User: The target is a YlxR domain-containing protein from Leptotrichiaceae.

Target sequence: MMKLEKKREKNKSNIIRTCVITRANDKKEDLLRFVENSKGEYIYDDAQNIQNRGKYIKDDLEIFQKFFNKFKVEMKSAEKVLKHFEKKVNKENKDEHILRILEGLKNSEYLVYGIDENLDAMKNSIVKLLIIPSDINGKYVNKLKKIAKLNNVNIIFIEKQYSLKKIFLSEVKVVGVKTKKVVRGILNKMEVE

Starting minibinder: MDEEERRRIRELRRKILREYREENGGSNDPLDFFLFLLRYRRRHPEEVKYQDLVYIYFEEFSK

Structure prediction before any mutation:
């Protein structure tokens, strides 16, 4: 059990780095990384795997613009950074659409709340779609994925559990959708991207 | 880049900036402008290439 928890084998990302622009500390995995090449230009290291010493910035377009104005950045890397922010905005917009649908179904009979409740609901063919925040305990995510696969239930990930807490005003870790009509509405919005 | 393409991009940039100022009151937030550029290309996909947006963004916010 000890060696199977994500906190030992996968969590090198607890490493702290300082944003060179704001001087704020954050997890390495939440920052944008740049590495200077032989020409003195900074390269965006999107996978964070280039071995030279890097500079880190907050994942924020205004902060990137300050970095770009202060340091020489390779233009292909600057384009990749803009693409990163486009993808981030698109994901936020998709989550917002899903969350609006869920809010409209608040207090309805069409939703199932909770991990154990959805595990049972999937086994009984009651739930047709799961909405899972990416930031809940990975142990629960893995269990939900396994049972969803066995029962042919689709999963949509949203970024933050807090978004569900704001809508439902309680500690909701996962939401299941019972009605095929609602599922189709959600899936159509996801395809608009 | 040839002179015809430079003229096209300059005219495009001028048009985009005029509409941005009218719609957004001259916001200096880089994200507001970037989001506007993305929406503009969505409305005019035959007129605007993605590389045009990249050029226009950095022309406006690079010093």
């Amino acid at each position: 059990m000890m060696k199977l928890e994500k906190k030992r084998e996968k969590n090198k990302s607890n490493i702290i780095r300082t944003c060179v622009i704001t001087r704020a500390n954050d997890k390495k995995e939440d920052l944008l990384r740049f590495v200077e090449n032989s020409k003195g230009e900074y390269i965006y290291d999107d996978a964070q795997n280039i071995q030279n010493r890097g500079k880190y910035i907050k994942d924020d377009l205004e902060i990137f613009q300050k970095f770009f104005n202060k340091f020489k950045v390779e233009m292909k890397s600057a384009e990749k950074v803009l693409k990163h922010f486009e993808k981030k905005v698109n994901k936020e917009n998709k989550d917002e659409h899903i969350l609006r649908i869920l809010e409209g179904l608040k207090n309805s009979e069409y939703l199932v709340y909770g991990i154990d409740e959805n595990l049972d609901a999937m086994k009984n063919s009651i739930v047709k779609l799961l909405i899972i925040p990416s930031d809940i305990n990975g142990k629960y995510v893995n269990k939900l994925k396994k049972i969803a696969k066995l029962n042919n239930v689709n999963i949509i990930f949203i970024e933050k559990q807090y978004s569900l807490k704001k809508i439902f005003l309680s500690e909701v870790k996962v939401v299941g959708v019972k009605t095929k009509k609602v599922v189709r509405g959600i899936l159509n919005k996801m395809e608009v991207e | 880049m040839d002179e015809e393409e430079r003229r096209r991009i300059r005219e495009l940039r001028r048009k985009i900036l005029r509409e941005y100022r009218e719609e957004n009151g001259g916001s200096n937030d880089p994200l507001d402008f970037f989001l506007f550029l993305l929406r503009y290309r969505r409305r005019h996909p035959e007129e605007v290439k993605y590389q045009d947006l990249v050029y226009i963004y950095f022309e406006e916010f690079s010093k």

How does the design sit?

Advisor: The binder's second and third helices lie against a helical patch of the target, where hydrophobic L61, F64, F68, M75, L82 and F85 mix with polar E62, Q65, E79, K83 and E86. All structures and effects here are computed predictions, and none is experimentally confirmed.

User: The first round changes the binder with L38->F. What happens?

Advisor: L38, in helix 2, rests against target E86. The change is predicted to be strongly deleterious. No reliable pose emerges, perhaps because the rigid ring needs more room than leucine.

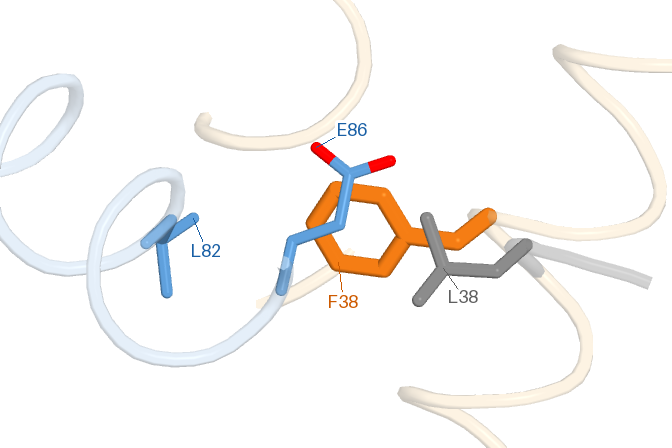
L38->F near target L82 and E86, with the old side chain gray, the new one orange and target residues blue. Dashes in these pictures mark polar contacts in a single prediction; only those that persist from model to model count as bonds in the text.

User: What about F58->S?

Advisor: From helix 3, F58 reaches target F64, F68, M75, A78 and L82. Serine is predicted to be deleterious. The placement becomes uncertain, probably because a small polar group leaves this hydrophobic pocket unfilled.

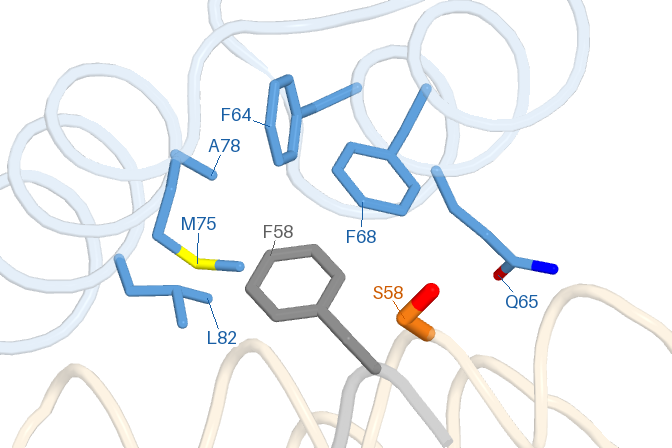
F58->S among target F64, F68, M75, A78 and L82.

User: And F34->W/F58->S?

Advisor: F34, in helix 2, contacts target L61, L82, F85 and E86, while F58 fills its pocket. Together the changes are predicted to be strongly deleterious, without a dependable pose. The drop exceeds that of serine alone, hinting that tryptophan fits poorly.

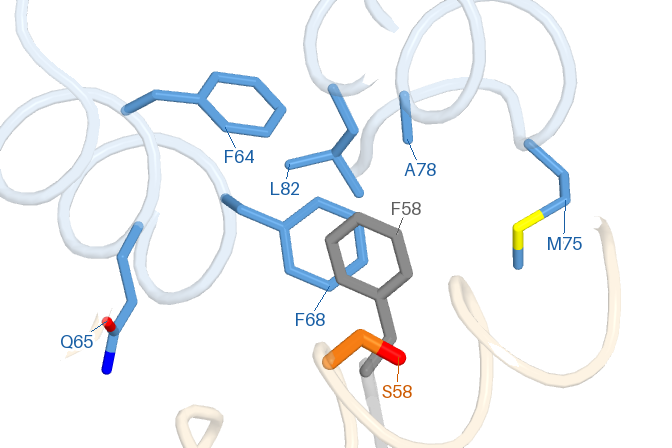
F58->S beside target F64, F68, M75 and L82.

User: How does Q51->N fare?

Advisor: Q51, in helix 3, hydrogen-bonds to target E79. Shortening it is predicted to be deleterious. The pose is unsettled, and asparagine may simply lack the reach.

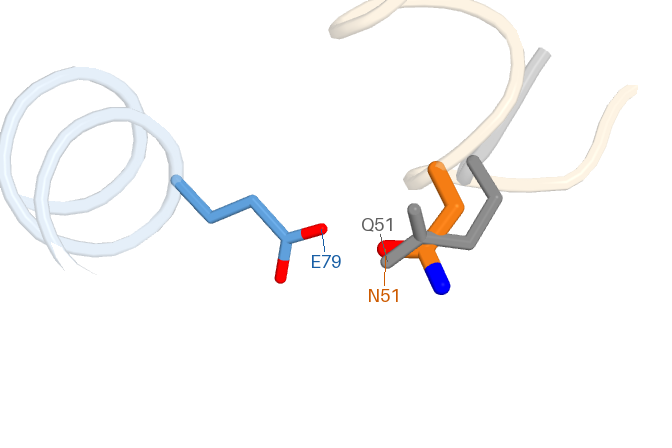
Q51->N next to target E79.

User: What does Y57->F do?

Advisor: Y57, in helix 3, lies against target L61, Q65 and L82 and hydrogen-bonds to Q65. Removing its hydroxyl is predicted to be beneficial, making this the incumbent, the best design so far. F57 keeps all three neighbours without the bond, so a plain ring seems to suit this partly hydrophobic spot. Elsewhere, target M75 trades binder F58 for V54 and Y55, and target L61 loses its packing with binder P30 and L31.

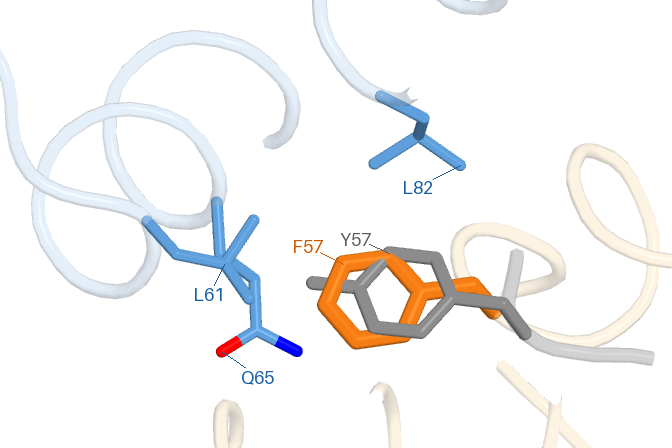
Y57->F against target L61, Q65 and L82.

User: What about P30->W/Q51->E?

Advisor: In the incumbent, P30 of helix 2 meets target E62 and Q65, and Q51 only grazes E79. The pair is predicted to be strongly deleterious and yields no trustworthy pose. Tryptophan's bulk or repulsion between glutamate and target E79 could be responsible.

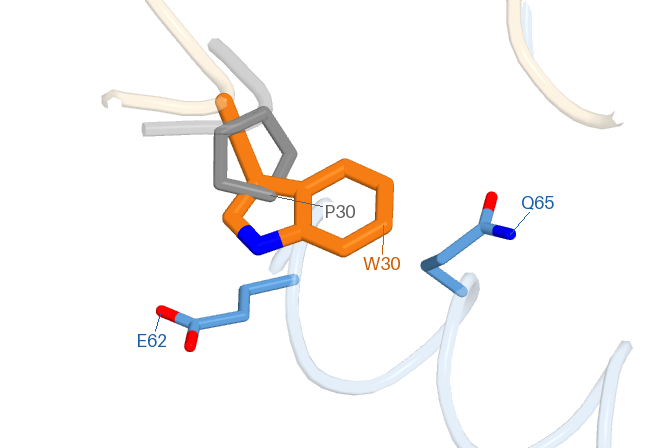
P30->W near target E62 and Q65.

User: And F34->L/Y50->F?

Advisor: F34 sits among target L61, L82, F85 and E86. Y50, in helix 3, touches target E79 and K83 and hydrogen-bonds to E86. This combination is predicted to be strongly deleterious. With two changes and no reliable pose, the cause stays open.

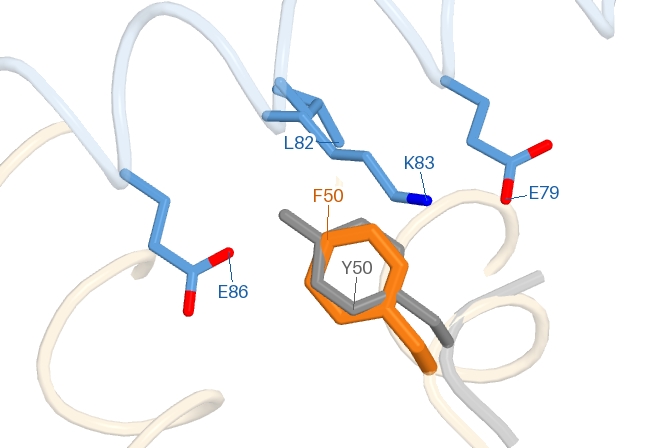
Y50->F beside target E79, L82, K83 and E86.

User: What about Y50->F alone?

Advisor: This removes the hydroxyl that bonds to target E86. It is predicted to be beneficial and joins the incumbent. F50 nestles against target E79, L82, K83 and E86, though binder V54 lets go of M75. Packing on leucine and the carbon stems of charged residues apparently outweighs the bond. It also points to F34->L as the previous round's problem.

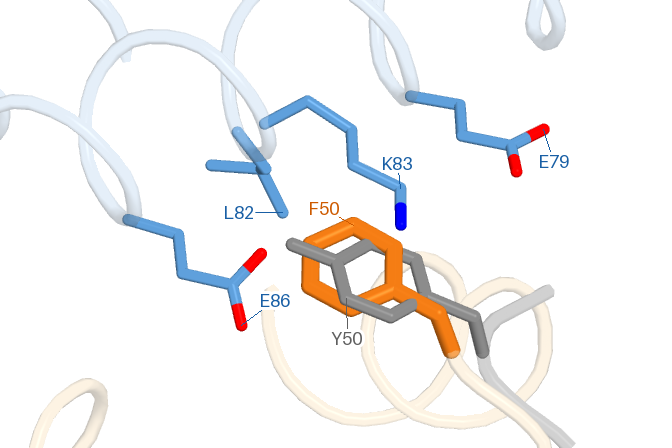
Y50->F among target E79, L82, K83 and E86.

User: How does V54->D do?

Advisor: V54, in helix 3, sits against target A78, E79 and L82. Aspartate is predicted to be strongly deleterious. No convincing pose remains, plausibly because it buries a negative charge beside another.

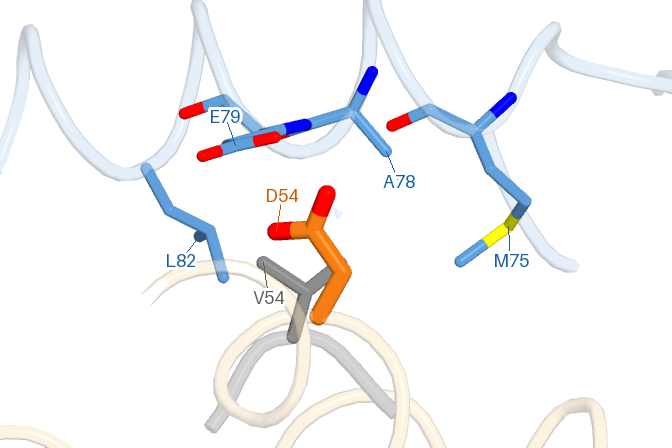
V54->D laid onto the earlier design's pose, near target A78, E79 and L82.

User: And F34->L/E60->Y?

Advisor: F34 spans target L61, L82, F85 and E86, whereas E60, in helix 3, just brushes target F68 and M75. The result is predicted to be deleterious. L34 keeps only L61 and L82, and Y60 finds no lasting partner. Binder F50 also loses E86, although L31 and V54 regain L61 and M75. Leucine's shorter reach is a likely cause, but it is not isolated.

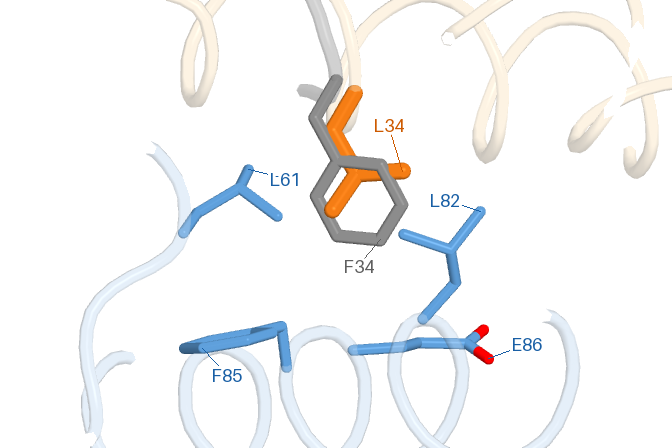
F34->L facing target L61, L82, F85 and E86.

User: What comes of Q51->M/E60->F?

Advisor: Both old residues make only glancing contact, Q51 with target E79 and E60 with target F68 and M75. The pair is predicted to be beneficial, and both changes enter the incumbent. M51 packs against E79, F60 has no consistent target contact, and binder P30 loses Q65. Methionine's long nonpolar chain may help, as may removing the charge at 60, so neither earns sole credit.

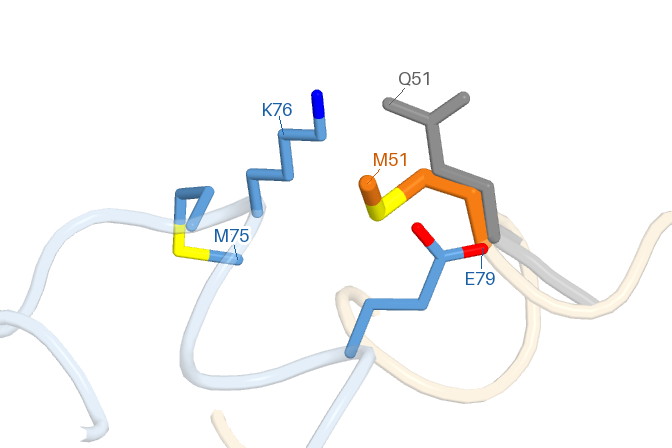
Q51->M near target M75, K76 and E79.

User: What about P30->V?

Advisor: P30 now touches only target E62. Valine is predicted to be neutral, so the incumbent stands. V30 adds contact with target L61, evidently too little to matter.

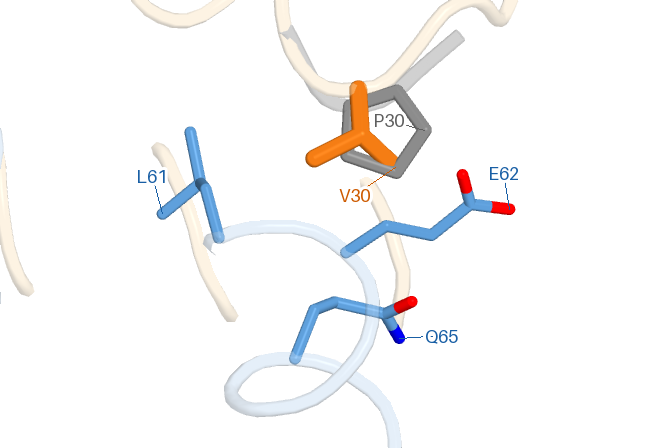
P30->V beside target L61, E62 and Q65.

User: And F34->N?

Advisor: F34 still lies across target L61, L82, F85 and E86. Asparagine is predicted to be strongly deleterious. The pose becomes unreliable, as might be expected for a small amide on a largely hydrophobic surface.

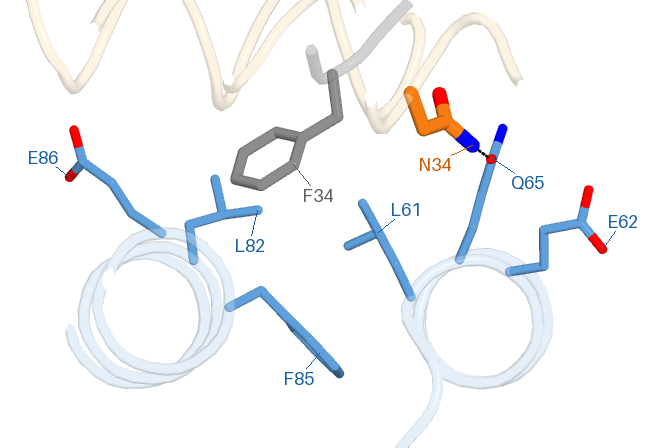
F34->N near target L61, L82, F85 and E86.

User: How does P30->V/L31->R/L53->I fare?

Advisor: P30 contacts target E62, L31 in helix 2 skims target L61, and L53 in helix 3 has no stable target contact. The trio is predicted to be beneficial and becomes the incumbent. V30 touches L61 and E62, R31 forms a salt bridge with target E92, and I53 stays off the interface. Since valine alone is neutral, the salt bridge is the likeliest explanation, though I53 could contribute indirectly.

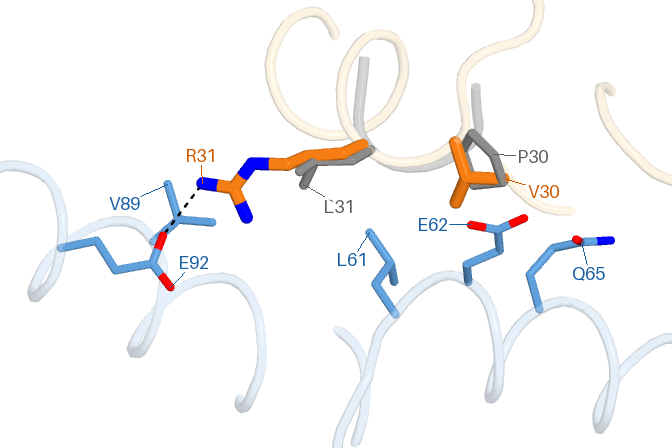
P30->V and L31->R with target L61, E62, V89 and E92.

User: What does Y55->L do?

Advisor: Y55, in helix 3, leans on target M75. The swap is predicted to be neutral and is not kept. L55 hardly reaches M75, while binder F50 regains target E86, so the aromatic contact seems dispensable.

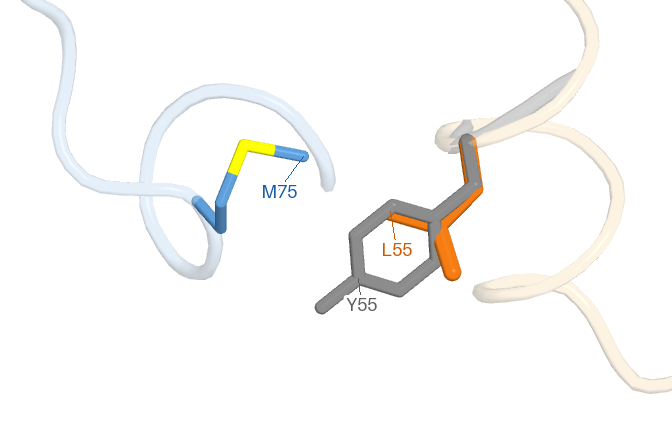
Y55->L next to target M75.

User: And F34->K?

Advisor: This replaces the ring that covers target L61, L82, F85 and E86. Lysine is predicted to be strongly deleterious, leaving no credible pose. Although E86 is nearby, a charge probably cannot substitute for the hydrophobic packing.

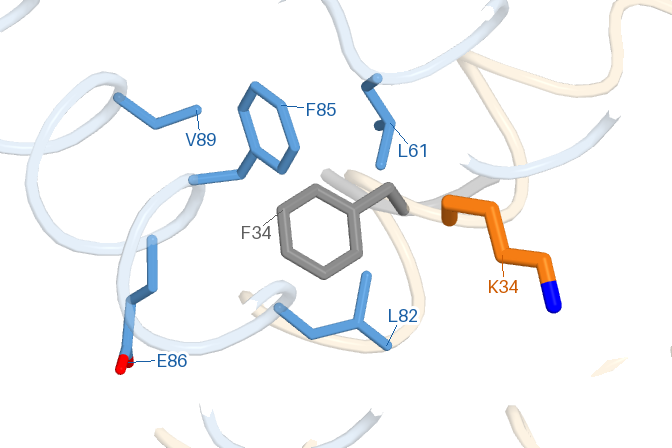
F34->K laid onto the earlier design's pose, near target L61, L82, F85 and E86.

User: Which design is best overall?

Advisor: It carries P30->V/L31->R/Y50->F/Q51->M/L53->I/Y57->F/E60->F. It is predicted to be far better than the start, with a confidently modelled interface.

Final sequence: MDEEERRRIRELRRKILREYREENGGSNDVRDFFLFLLRYRRRHPEEVKFMDIVYIFFEFFSK

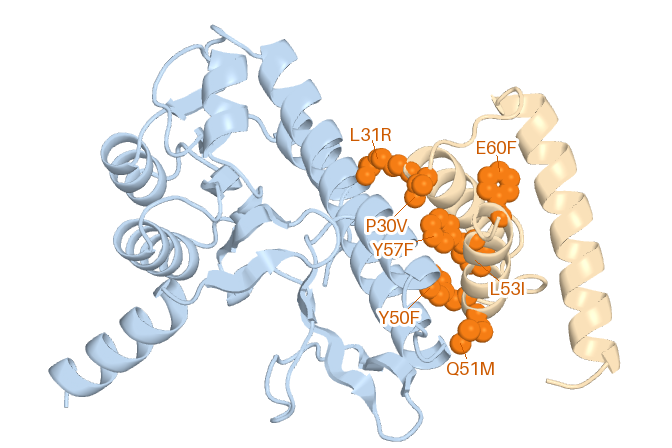
The final complex, with the target pale blue, the binder pale orange and side chains that differ from the start as orange spheres.

User: What does this target want from a binder?

Advisor: The predictions favor a hydrophobic core around target L82. Binder F34 covers target L61, L82 and F85, binder F58 fills the pocket by target F64 and F68, and a small nonpolar V54 sits between the target's A78, E79 and L82. At binder positions 50 and 57, phenylalanine is preferred over tyrosine despite the lost hydrogen bonds.

At the rim, they favor leucine over phenylalanine at binder 38. Methionine at 51 against target E79 and arginine at 31 toward target E92 look useful, though each arrives with other changes. Binder 30 tolerates valine and 55 tolerates leucine.

The predictions argue against small polar or charged residues at binder 34, 54 and 58, against a shorter amide at 51, and, less certainly, against resizing F34 in either direction.